# Designing a nanobody against nucleoid-associated protein A2V71_04020

The target is nucleoid-associated protein A2V71_04020, from the bacterial candidate phyla.

Target sequence: MFDKAKQLYGLQKKARAIQKELKETEVEAKAANGLVSVVFNGEQHIQEVLIDESLLKPENKRDLEKALQQCVAEAISRVQAIASEKMKAIAGDLNIPGM

Starting nanobody: QVQLQESGGGLVQTGGSLRLSCKASGRTSSIKAMAWSRQAPGKQREFVASIELDSGITYYSGSVKGRFTVSRDNAKETVYLQMNDLKPEDSAVYYCAAALNAEPYLMLPGYEYWGRGTQVTVSS

Backbone model:
């Protein structure tokens, strides 16, 4: 059986590994038929915003704004789900209540 | 049942490109996500990239981000992996996998169906 100190050390080690994995993982969300995309890493840091030049006209302002809002919302939702699932796995391994 | 068939593997030089395909057949309407993994000799199978079939959201491991792109056809029965700027460390058997669960898992146990794999070899 782990004593308390060993359990805490094991949790710290796994948490650092998950944080590194999240930083290196990317999620790409697209909208406007692929003409708009955003990329976030697993720490919710935006990595890239791509907008096709065809959308850089005044008449496309509303469509571009909606596409960006959709992309950001979808990417953040997925990154949060990934982080939750990885923490759930570490809690199962270490039998942490509430996770 | 779902069956998966990979194709497109082969030998390529460092810096080159390959495009892998994975065709799903059987009860394909139940598939929520498809993924690529790879396994080199003596190493554990690792996640490469995946796509949610309905939303088109894609996921990439740090080892392939910026170089590989996963996509799907309009019928959502075929998934592709475009591999650019290939390196010798990309050499592996590449496996296609499918999940009936809508959650975006990077962990391979969430994928219930697996193909037989296709060999990719990147030479110096």

All structures and binding outcomes here are computational predictions, and none has been measured.

## CDR3 and the CDR2 strand

Problem: What does the swap Y105H in the binder's CDR3 do?

Solution: Predicted stability is about the same, so the starting design remains the parent sequence. Y105 has no steady contact, whereas histidine rests against target A81, I82 and E85 and hydrogen-bonds to E85. These additions bring no evident benefit.

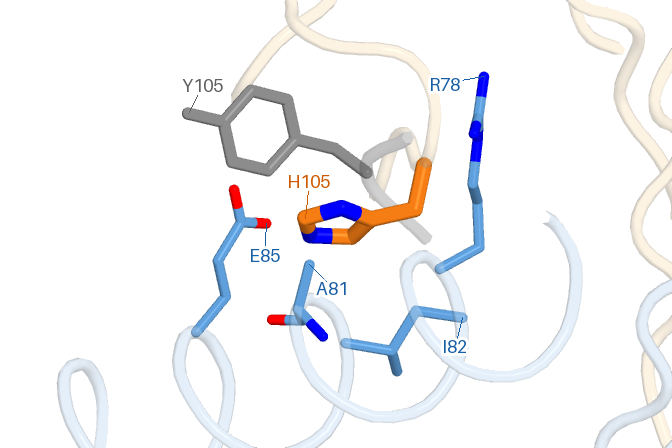
Y105H near target R78, A81, I82 and E85, with the old binder overlaid on the new pose (old side chain gray, new orange, target blue). Here and below, any dashes link polar atoms that lie close in one sampled model; the text goes by what most predictions agree on, which may be fewer bonds.

Problem: How do G56K and T58H fare together in CDR2?

Solution: They are predicted to destabilize the complex. Binder position 56 still only grazes target E28, while H58 keeps the backbone hydrogen bond to E28 and gains contact with target K30. The contacts do not explain the loss.

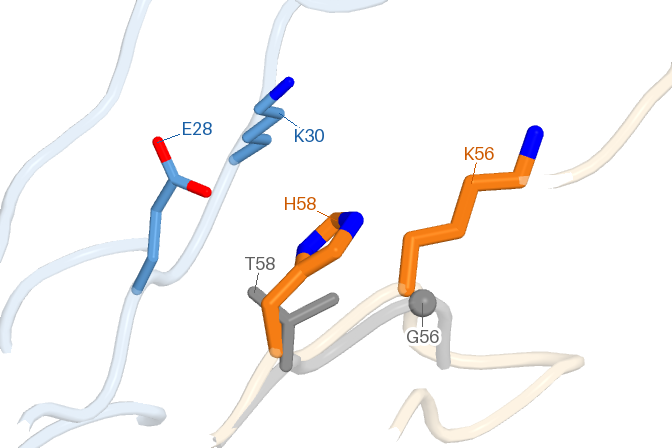
G56K and T58H beside target E28 and K30.

Problem: What about T58H alone?

Solution: Strong destabilization is predicted. The mutant cannot be placed reliably, so the fate of its backbone bond to target E28 is unknown. The milder result of the pair suggests that K56 partly offsets the histidine's cost.

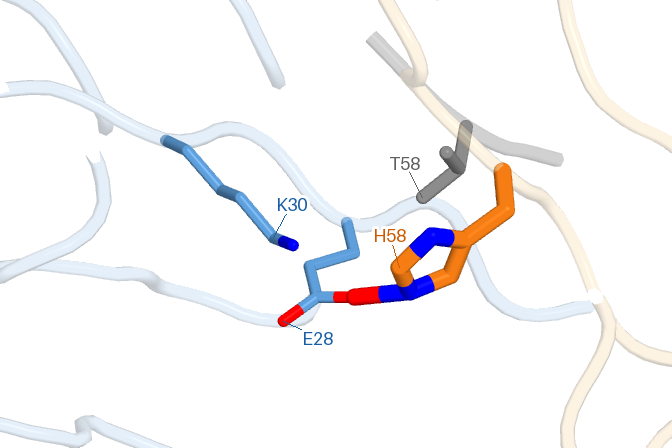
T58H beside target E28 and K30.

Problem: What happens when E52Y joins Y105N and L106N?

Solution: The complex is predicted to be far less stable, and no dependable pose emerges. Tyrosine cannot reproduce binder E52's salt bridge to target R78, and polar asparagine replaces a leucine lying against target T25 and I82. Either may matter, but neither is separated from Y105N.

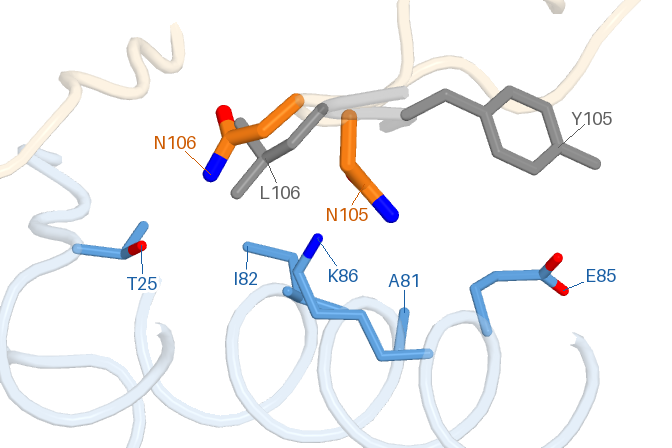
L106N and Y105N, overlaid on the earlier pose, near target T25, A81, I82, E85 and K86.

Problem: How does the combination of G56M, Y59I and M107L compare?

Solution: This mutant is predicted to stabilize the complex and becomes the parent sequence. I59 keeps tyrosine's contacts with target V27 and I82 but lets go of R78. L107 settles against target K86, which methionine only brushed. M56 has no steady partner, and binder L106 loses target T25. A compact aliphatic residue may suit the hydrophobic V27 and I82, though no single swap can take the credit.

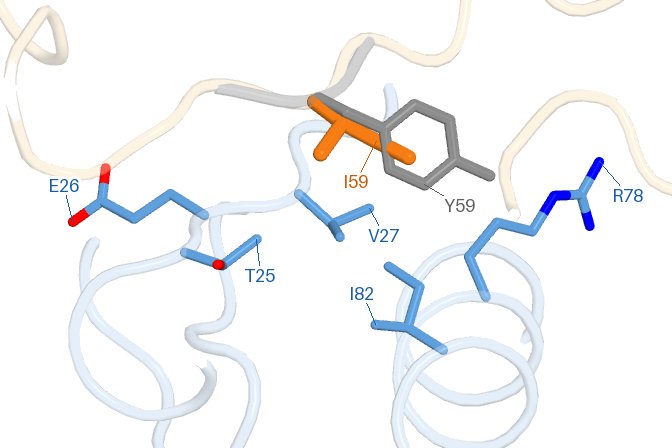
Y59I among target T25, E26, V27, R78 and I82.

Problem: What does a negative charge from Y105E do?

Solution: It is predicted to destabilize the complex. Where tyrosine has no steady contact, glutamate skims target A81 and E85. Repulsion from the acidic E85 is a plausible cause, consistent with histidine being tolerated here.

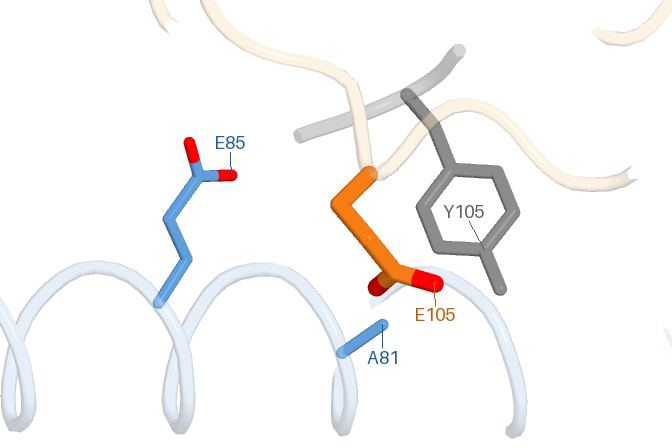
Y105E near target A81 and E85, with the old binder overlaid on the new pose.

## The hydrophobic patch between strand and helix

Problem: What follows from I57S, I59Y and L106I?

Solution: A large loss of stability is predicted, with no trustworthy pose. In the parent sequence, I57 lies against target A29, E74 and R78, while binder I59 and L106 both meet target I82. Small, polar serine may leave a gap, but the swaps are not tested separately.

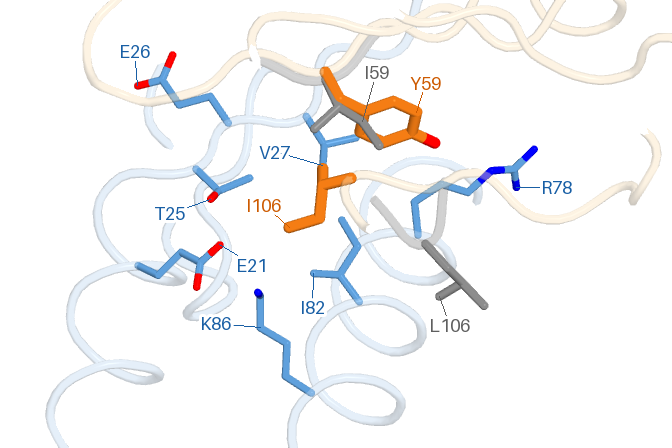
L106I and I59Y, overlaid on the earlier pose, near target T25, V27, R78, I82 and K86.

Problem: How does the complex respond to I59P?

Solution: The swap is predicted to destabilize it sharply, and the binding geometry becomes uncertain. I59 touches target V27 and I82, and its neighbour Y60 forms a backbone hydrogen bond with target E26. Proline restricts the backbone and lacks an amide hydrogen, so it probably distorts this strand.

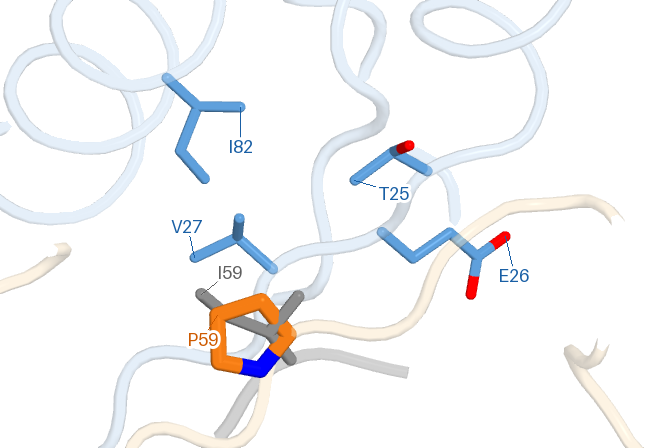
I59P near target T25, E26, V27 and I82.

Problem: What is the effect of E52D, I59Y and E103K?

Solution: Together they are predicted to destabilize the complex greatly, leaving no reliable pose. The shorter aspartate may struggle to reach target R78, and tyrosine returns bulk beside target V27 and I82. Binder E103 has no steady contact to lose. The individual effects remain unresolved.

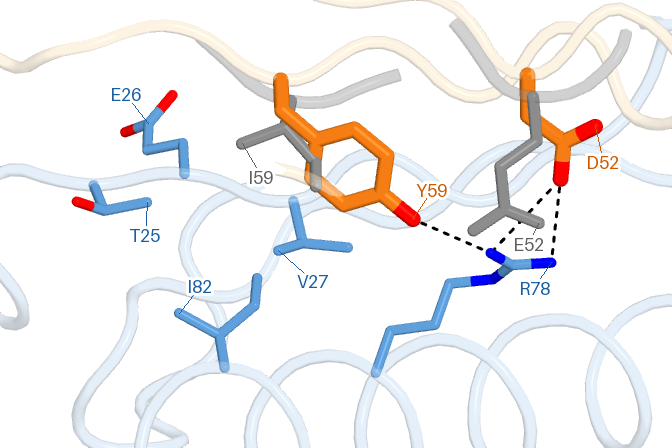
I59Y and E52D near target V27, R78 and I82.

## CDR2 along the target's strand

Problem: What does T58Y change?

Solution: It is predicted to stabilize the complex and joins the parent sequence. Y58 keeps the backbone bond to target E28, trading threonine's additional hydrogen bond for packing against E28 and K30. Binder M56 also gains packing and a backbone hydrogen bond with target K30. The broad ring may cover these long side chains and extend the strand pairing in a way the smaller, more polar histidine does not.

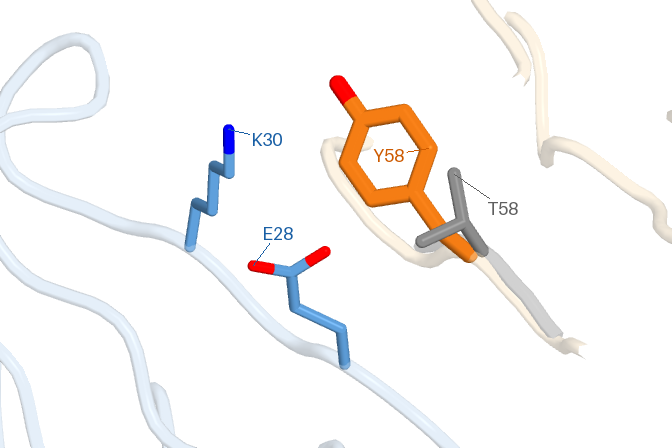
T58Y beside target E28 and K30.

Problem: How does a mutant with M56G, I59Y and P104V fare?

Solution: The prediction is severe destabilization, without a credible pose. Glycine removes the side chain resting on target K30, N33 and G34, and tyrosine replaces the isoleucine facing target V27 and I82. Binder P104 has no steady contact but may shape CDR3, so any of the three could contribute.

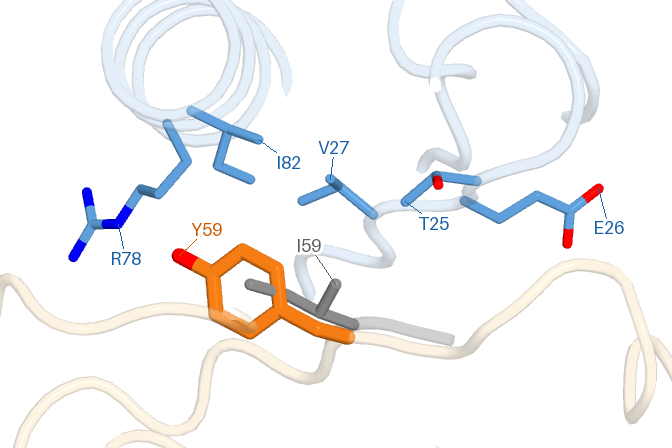
I59Y near target T25, E26, V27, R78 and I82.

Problem: What happens with Y58Q?

Solution: Glutamine is predicted to destabilize the complex. The backbone bond to target E28 survives, but packing against E28 and K30 disappears. Binder M56 also loses its hold on K30, and binder I59 parts from target V27. This suggests that the tyrosine ring helps seat its neighbours.

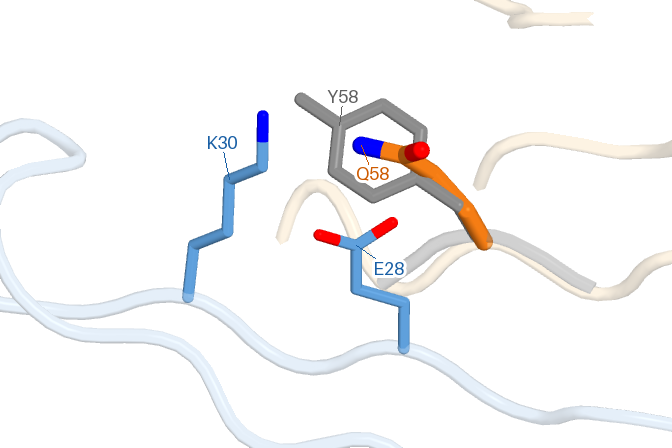
Y58Q beside target E28 and K30.

Problem: What does an aromatic ring from M56F do?

Solution: It leaves predicted stability essentially unchanged, and M56 stays. Phenylalanine retains the backbone bond and packing with target K30 but not the contacts with N33 and G34, which therefore seem dispensable.

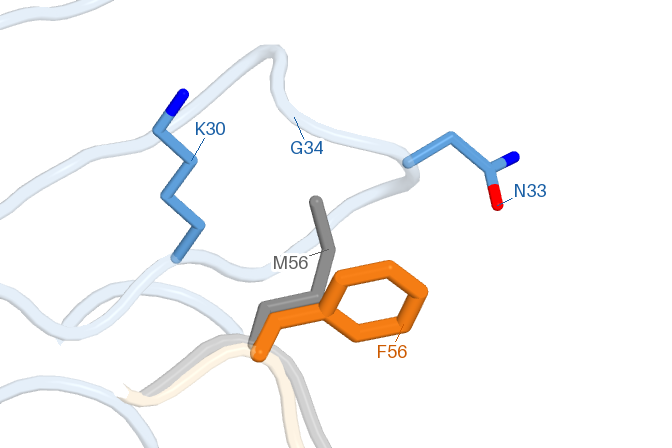
M56F near target K30, N33 and G34.

## The target's helix and the CDR3 loop

Problem: What comes of combining M56G, I59Y and L107F?

Solution: These swaps are predicted to destabilize the complex strongly. G56 keeps only its backbone bond to target K30, binder Y58 loses its packing against target E28, and binder L106 exchanges target E85 for T25. Meanwhile, Y59 adds target R78, F107 lies against target I82, E85 and K86, and binder Y105 reaches I82. Looser packing along the strand may outweigh these gains on the helix.

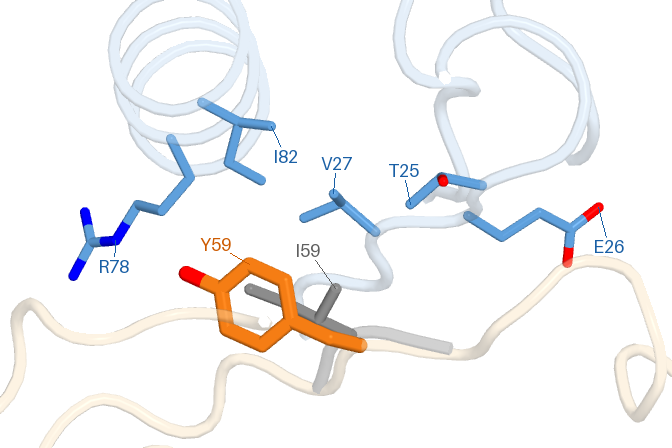
I59Y among target T25, E26, V27, R78 and I82.

Problem: How do I57F and I59T compare with the two isoleucines?

Solution: A much less stable complex is predicted. F57 keeps target A29 and R78 and exchanges E74 for V27 and A75, while T59 only brushes target T25, E26, V27 and I82. Weaker hydrophobic packing at binder position 59 may be responsible, although the bulkier F57 could contribute.

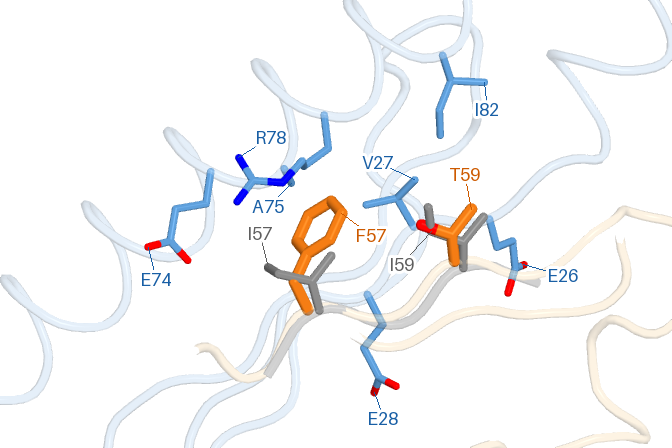
I57F and I59T near target V27, E74, A75, R78 and I82.

Problem: What do P109E and E112D do in CDR3?

Solution: The pair is predicted to stabilize the complex and is carried forward. Neither position has a steady target contact before or after. Elsewhere, binder Y105 gains target I82, binder L106 moves from target E85 to T25 and I82, and binder I57 loses target E74. The benefit may be indirect, through a change in loop shape, and cannot be assigned to either swap.

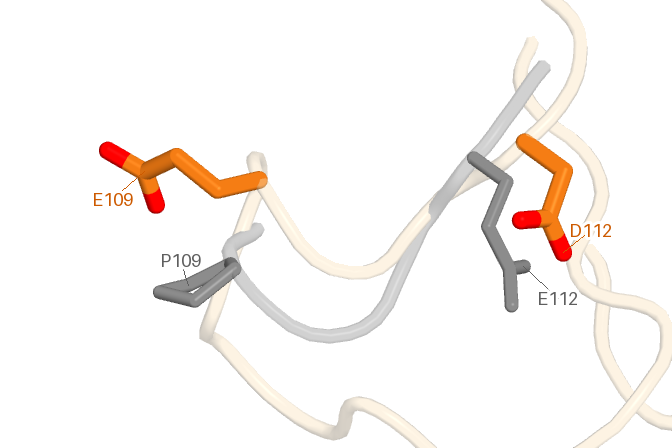
P109E and E112D, with no target residue close enough to be drawn.

## The whole interface

The best design carries G56M, T58Y, Y59I, M107L, P109E and E112D. Its interface is modelled with confidence, and its complex is predicted to be far more stable than the starting one.

Final nanobody: QVQLQESGGGLVQTGGSLRLSCKASGRTSSIKAMAWSRQAPGKQREFVASIELDSMIYIYSGSVKGRFTVSRDNAKETVYLQMNDLKPEDSAVYYCAAALNAEPYLLLEGYDYWGRGTQVTVSS

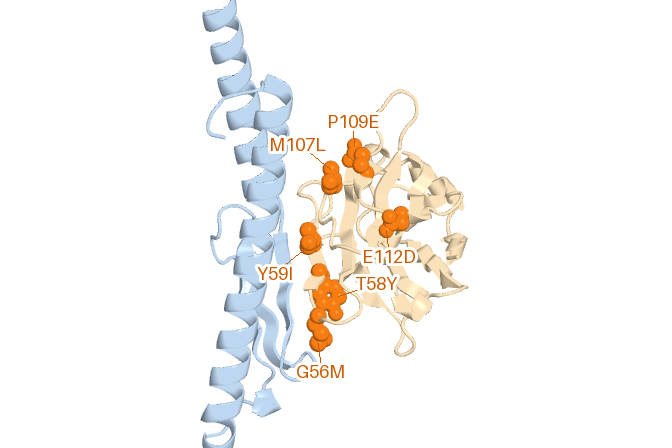
The final complex, with the target pale blue, the binder pale orange and side chains that differ from the start as orange spheres.

The predictions favor a binder that pairs with the target's backbone: binder positions 56, 58, 60 and 62 hydrogen-bond to target K30, E28, E26 and E24, respectively. Salt bridges join binder E52 to target R78 and binder K65 to target E26.

Along the binder's strand, the clearest preference is tyrosine at 58, with methionine or phenylalanine at 56. Isoleucines at 57 and 59 span the target's strand and helix, though their support comes mostly from combined swaps. In CDR3, the favored design lays Y105 against target R78, A81 and I82, L106 against target T25 and I82, and L107 against target E85. It also carries E109 and D112 outside the interface.

The predictions argue against histidine or glutamine at binder position 58, proline at 59 and glutamate at 105. They also disfavor the combinations that replace E52 or I57 or return tyrosine to 59. Above all, they favor keeping the strand paired and well packed over simply adding contacts to the helix.